Biochemist: The target is a winged helix-turn-helix domain-containing protein from Natroniella.

Target sequence: MKLNYKIWLENEQGERVMGKGLLALLSFIDQTGSINKAAKELEMSYRAAWGKLNKAEEELGYDLIERRSGGRGGGGSRLTEKGNNLLDKFNKFSKKVDQELNIMFLDFFDR

Starting nanobody, numbered sequentially: QVQLVESGGGSVQAGGSLRLSCAASGTTLSIDSMGWFRQAPGKEREGVAALLSLFGITYYADSVKGRFTVSLDNAKNTVYLQMNSLKPEDTALYYCAAYESLRLPIRRASEAAYWGQGTQVTVSA

Predicted structure:
């Protein structure tokens, strides 16, 4: 028997603002420096990637991506300071949750 | 104190397959991202594949996409690189790297917290 679960964050109106999908998108933007390349890695269109980013930024009330001229293909994109902070905090939080949930799981089901 | 030990390299003919292993050992392996790199003679080291382990997020270089697969066995603290449809251009010394950062690790080799010693892969025509 093994534990499986999902985790995401919502604003006070109950709208999703952070989860695995946005995490992956931000992670690939950080890796590649390009929203277009990140979208390709996730098998989504450039428009869909921007839609996801814009929706998240609207719900959070701050920008996640710096708006700068990068030329065709989205080159030169990078996370804002707040975008980097959100990515780091969600990763660290998720790791801690995973560790504690597995401890609780074993305590309840492997006794 | 973490040590990474690669294994599984060798010689194979074009079209063949190899599976590389990167076994991690130490008092604690809180390794959140893992990468495979390679370096052919006279060429720069390049990132081949990466894994952000908690979320199962993977990345592959365009030259290997569709042919190579990275995976993790948490019970054995071992990362694998399955290499199929090998080409002579894949001939290189293959290294694994581990990062304490919770970011995908291919940006710079200098950010690696730990490196393995490398395992040679040779693909003959």
């Amino acid at each position: 028997m093994k534990l499986n679960y999902k985790i995401w964050l919502e604003n006070e109106q109950g709208e999703r603002v952070m989860g695995k999908g946005l995490l992956a998108l931000l992670s690939f933007i950080d890796q590649t420096g390009s929203i277009n390349k990140a979208a390709k890695e996730l098998e989504m269109s450039y428009r869909a990637a921007w839609g996801k980013l814009n929706k998240a930024e609207e719900e959070l009330g701050y920008d996640l991506i710096e708006r700068r001229s990068g030329g065709r293909g989205g080159g030169g994109s990078r996370l804002t300071e707040k975008g980097n902070n959100l990515l780091d905090k969600f990763n660290k939080f998720s790791k801690k949750v995973d560790q504690e949930l597995n401890i609780m799981f074993l305590d309840f089901f492997d006794r | 104190q973490v040590q990474l030990v690669e294994s599984g390299g060798g010689s194979v003919q074009a079209g063949g397959s190899l599976r590389l292993s990167c076994a991690a050992s130490g008092t604690t392996l809180s390794i959140d991202s893992m990468g495979w790199f390679r370096q052919a003679p006279g060429k720069e080291r390049e990132g081949v594949a990466a894994l952000l382990s908690l979320f199962g997020i993977t990345y592959y270089a365009d030259s290997v996409k569709g042919r190579f697969t990275v995976s993790l066995d948490n019970a054995k603290n071992t990362v694998y690189l399955q290499m199929n449809s090998l080409k002579p251009e894949d001939t290189a010394l293959y290294y694994c790297a581990a990062y304490e950062s919770l970011r995908l690790p291919i940006r710079r080799a200098s950010e690696a917290a730990y490196w393995g010693q490398g395992t040679q892969v040779t693909v003959s025509a």

Structural biologist: The structures are models, so every effect on binding is a prediction rather than a measurement.

Biochemist: What does L104Y do in the nanobody's CDR3?

Structural biologist: L104 rests against the target's helical S27, F28 and Q31. With tyrosine, predicted affinity decreases sharply. No reliable pose emerges, perhaps because the ring is too large for this spot.

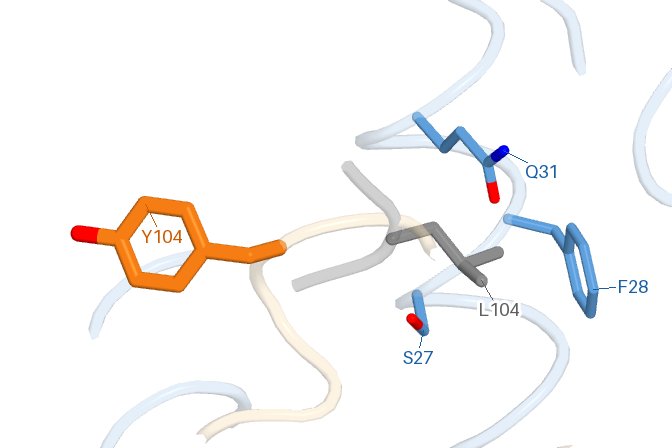
L104Y beside target S27, F28 and Q31, with the old side chain gray, the new one orange and target residues blue. The close-ups each come from a single predicted structure, whose polar contacts are dashed; a bond that most other predictions lack is treated as absent in the text.

Biochemist: And I106L, in the same loop?

Structural biologist: I106 packs against target Q31 and hydrogen-bonds to it through the backbone. The modelled interface improves, making this variant the template. Leucine keeps that bond, and the contacts don't explain the gain.

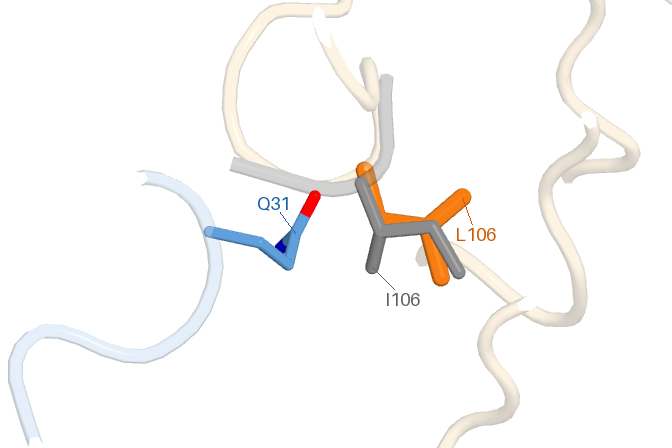
I106L near target Q31.

Biochemist: What about L54Y in CDR2 with L102G in CDR3?

Structural biologist: L54 touches target S94, K95 and D98; L102 touches target N91 and K95, with a backbone bond to N91. Predicted affinity increases, and both swaps join I106L in the template. Y54 hydrogen-bonds to target Y5 while packing on S94 and D98, and G102 keeps the backbone bond. In CDR1, the L29 and I31 backbones now bond to target K95, and D32 gains a salt bridge to target K92. The added hydroxyl may anchor CDR2 while glycine makes room, but neither swap can be credited separately.

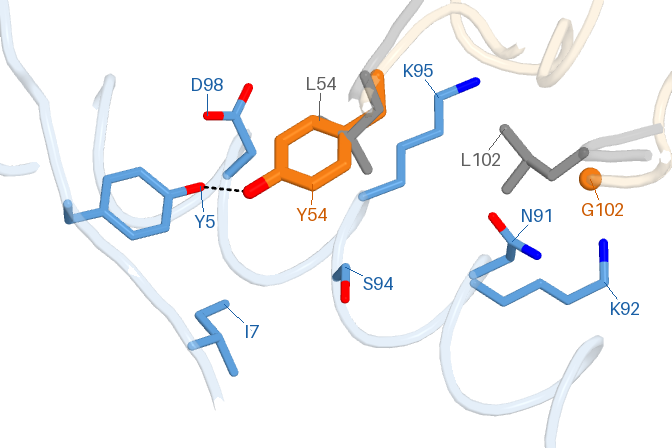
L54Y and L102G among target Y5, I7, N91, K92, S94, K95 and D98.

Biochemist: How does F55N with R103Y fare?

Structural biologist: In CDR2, F55 lies against target K20, L23, F90, N91 and S94, its backbone bonding to K20. In CDR3, R103 forms salt bridges with target D30 and D88 and hydrogen-bonds to N84. The pair is computed to be strongly unfavorable, with no dependable pose. Losing either the ring's packing or the positive charge could be responsible.

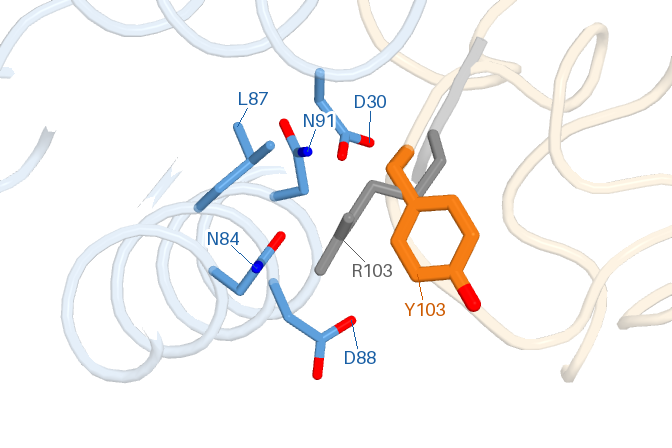
R103Y among target D30, N84, L87, D88 and N91.

Biochemist: Take Y99I with A109P.

Structural biologist: Neither CDR3 residue touches the target consistently. The modelled interface deteriorates badly, leaving the pose uncertain. Contacts offer no explanation, though the loop's shape may be disturbed.

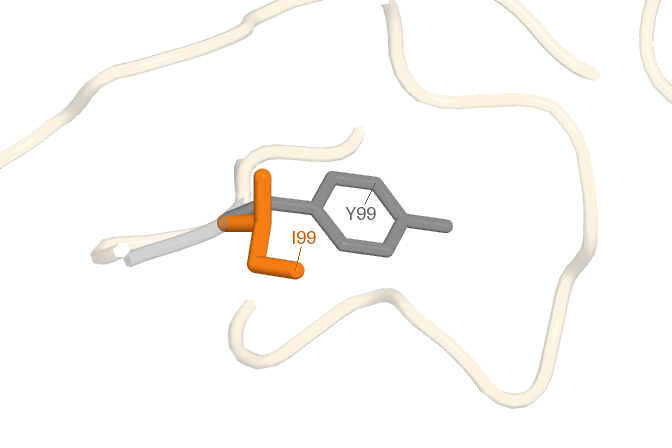
Y99I laid onto the template's pose, with no target residue close enough to draw.

Biochemist: And S101T with A112Y?

Structural biologist: These CDR3 residues also lack steady target contacts. The predicted effect is strongly negative. The new side chains make none either, but CDR1 loses its backbone bonds to target K95 and its salt bridge to K92. Added bulk may shift the neighboring loops.

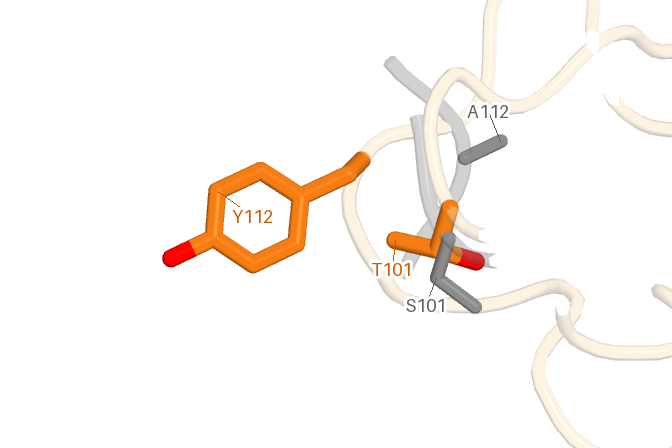
S101T and A112Y, with no target residue close enough to draw.

Biochemist: What happens with L106K and R107Y?

Structural biologist: In the template, L106 packs on target Q31 and bonds to it through the backbone, while R107 hydrogen-bonds to Q31's backbone. Predicted affinity decreases steeply. Without a trustworthy pose, I can only suspect that this stretch of CDR3 loses its hold on Q31.

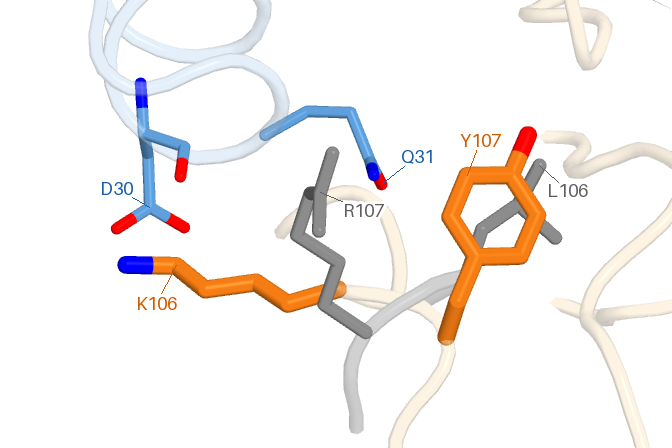
R107Y and L106K laid onto the template's pose, near target D30 and Q31.

Biochemist: What about their neighbor, with P105G?

Structural biologist: P105 only grazes target Q31. The swap is computed to be highly unfavorable. Glycine grazes it too, but G102's bond to target N91, R103's bond to the target N84 backbone and D32's bridge to target K92 disappear. Proline's rigidity probably holds CDR3 in position.

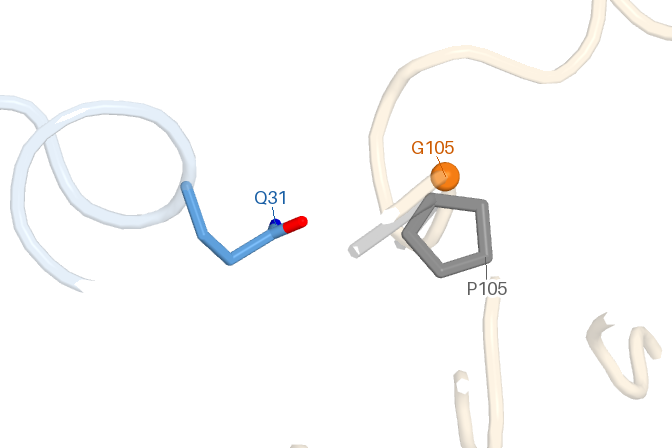
P105G beside target Q31.

Biochemist: In CDR1, what does I31T do?

Structural biologist: I31 bonds through its backbone to target K95. The modelled interface deteriorates. Threonine merely packs against K95, and the L29 bond to K95, the D32 bridge to K92 and the Y54 bond to Y5 go too. Isoleucine's side chain may help position the backbone.

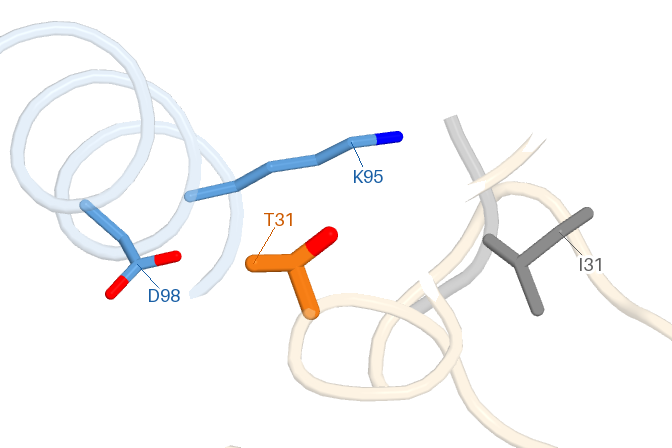
I31T near target K95 and D98, with the old binder laid onto the new pose.

Biochemist: How about G102N with L104F?

Structural biologist: G102 has its backbone bond to target N91, and L104 sits on target S27, F28 and Q31. There is a large decrease in predicted affinity, and no convincing pose. As with tyrosine, a ring at 104 may not fit, although asparagine could also disrupt the loop.

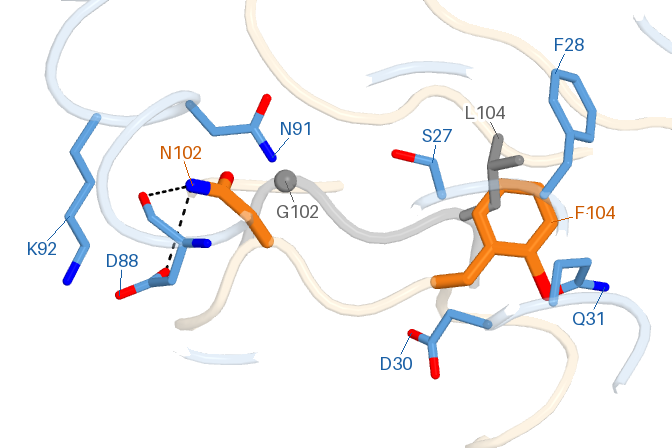
L104F and G102N among target S27, F28, D30, Q31, D88, N91 and K92.

Biochemist: And F55W with L106N?

Structural biologist: F55 occupies the patch around target L23 and F90, while L106 holds target Q31. The predicted effect is negative. Tryptophan keeps most of the packing and hydrogen-bonds to target N91, but N106 loses the backbone bond and scarcely reaches Q31. That loss may matter, though the swaps aren't separated.

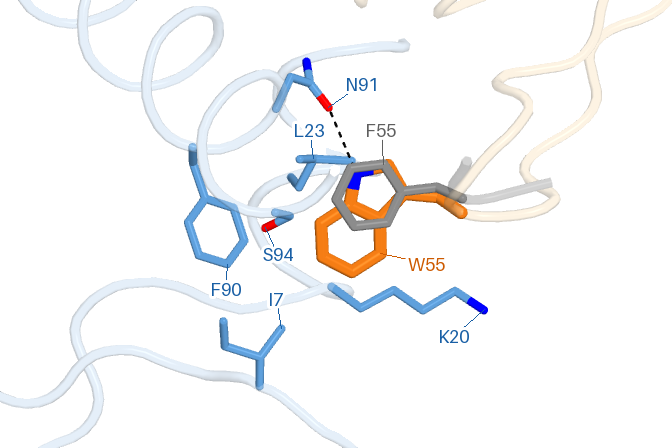
F55W among target I7, K20, L23, F90, N91 and S94.

Biochemist: What comes of I57P with Y59F in CDR2?

Structural biologist: I57 contacts target A24 and F28; Y59 contacts target F28, Q31, T32 and E41. The modelled interface deteriorates greatly. Both replacements keep those partners, yet F55 slips off target L23 and F90, and Y54 loses its bond to Y5. Proline may distort the loop, or the missing hydroxyl may matter.

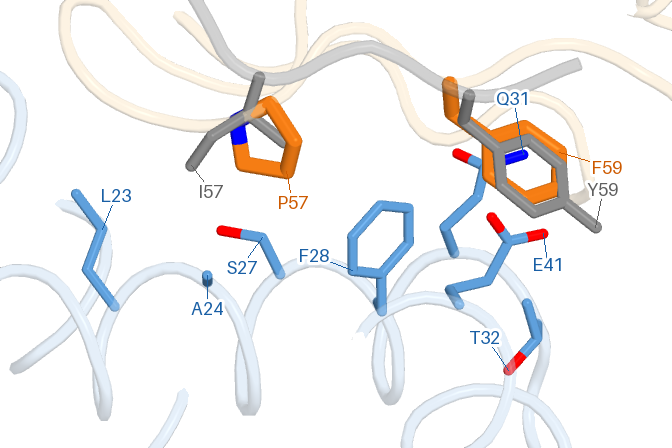
Y59F and I57P among target L23, A24, S27, F28, Q31, T32 and E41.

Biochemist: What does Y99I do by itself?

Structural biologist: Y99 has no lasting target contact. Predicted affinity decreases dramatically, and again no pose is credible. This swap thus suffices without A109P, suggesting that the tyrosine supports the nanobody's own loop structure.

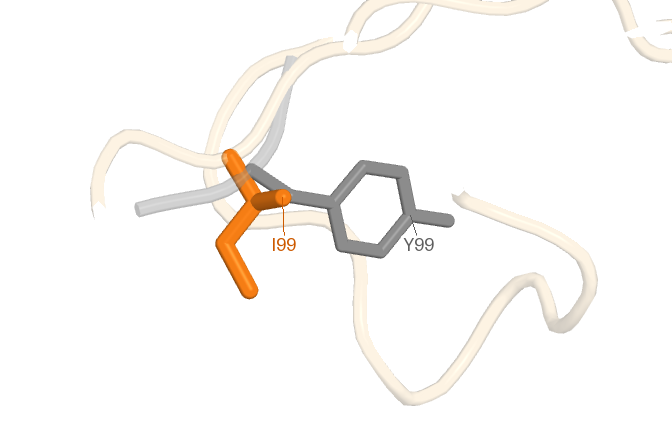
Y99I alone, laid onto the template's pose, with no target residue close enough to draw.

Biochemist: And Y54F with L106P?

Structural biologist: Y54 hydrogen-bonds to target Y5 and packs on S94 and D98; L106 has its packing and backbone bond at target Q31. The combination is computed to be very unfavorable, and the pose is unresolved. Phenylalanine lacks the hydroxyl and proline lacks a backbone NH, so either might break a hydrogen bond.

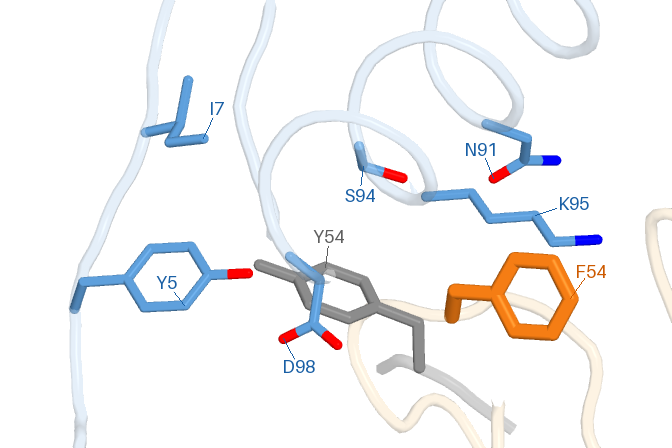
Y54F among target Y5, I7, N91, S94, K95 and D98.

Biochemist: How does I31L with R108I turn out?

Structural biologist: I31 makes its backbone bond to target K95, and R108 in CDR3 forms a salt bridge with target D30. The predicted effect is heavily negative. L31 hardly meets K95, L29 loses its bond there, and I108 has no steady partner. Together with I31T, this suggests that isoleucine's particular shape matters, but the lost charge may contribute.

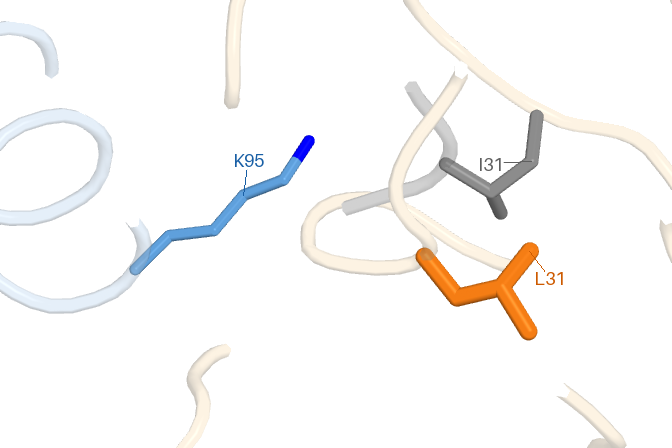
I31L beside target K95.

Biochemist: What about F55H with T58A?

Structural biologist: F55 covers the target's L23 and F90 patch, and T58 only brushes target F28. Predicted affinity decreases. Histidine still touches L23 and F90 and hydrogen-bonds to target N91 and S94, while alanine still brushes F28. However, the template's links from I31, D32 and Y54 to target K95, K92 and Y5, respectively, vanish. As in the tryptophan variant, added hydrogen bonding brings no net gain, though T58A may share responsibility.

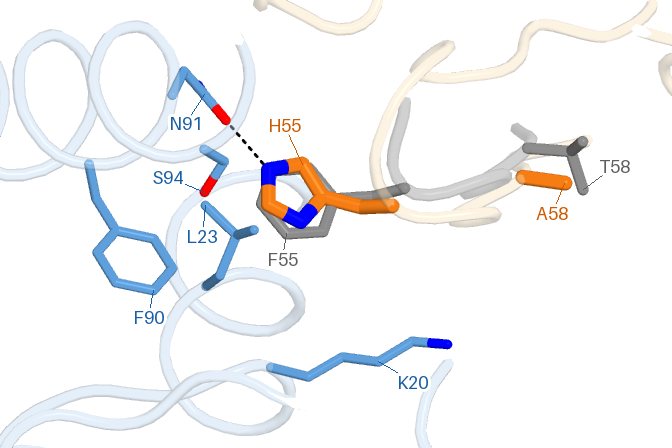
F55H and T58A near target K20, L23, F90, N91 and S94.

Biochemist: Which design comes out best overall?

Structural biologist: The template carrying L54Y, L102G and I106L. Its predicted affinity is far above the starting design's, although confidence in the modelled interface is only moderate.

Final sequence: QVQLVESGGGSVQAGGSLRLSCAASGTTLSIDSMGWFRQAPGKEREGVAALLSYFGITYYADSVKGRFTVSLDNAKNTVYLQMNSLKPEDTALYYCAAYESGRLPLRRASEAAYWGQGTQVTVSA

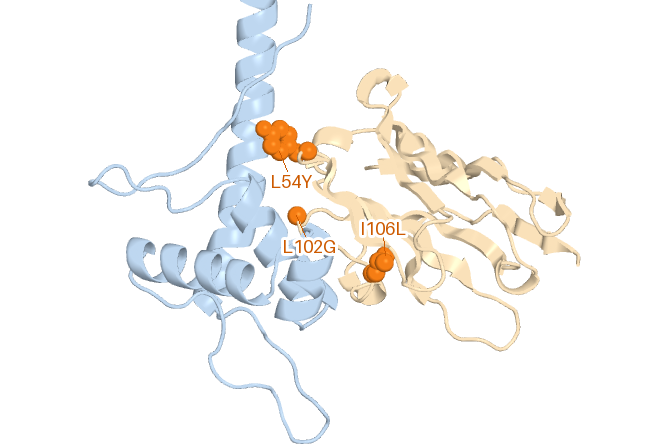
The whole final complex, with the target pale blue, the binder pale orange and side chains that differ from the start as orange spheres.

Biochemist: So what does this target want from a binder?

Structural biologist: The predictions favor hydrophobic packing on its helices, bordered by complementary charges. That means binder F55 against target L23 and F90, with I57, Y59 and L104 around target F28, and leucine at 106 beside target Q31. Binder R103 and R108 meet the target's acidic D30, with R103 also reaching D88. Acidic binder D32 pairs with target K92 and K95, and framework K65 with target E41. Tyrosine at 54, reaching target Y5, is favored together with glycine at 102.

The models also favor keeping binder I31, Y99 and P105, which probably shape the loops. They argue against rings at 104 and, less certainly because those swaps come in pairs, against replacing F55 or the arginines, putting proline at 57 or 106, or adding bulk at 101 and 112.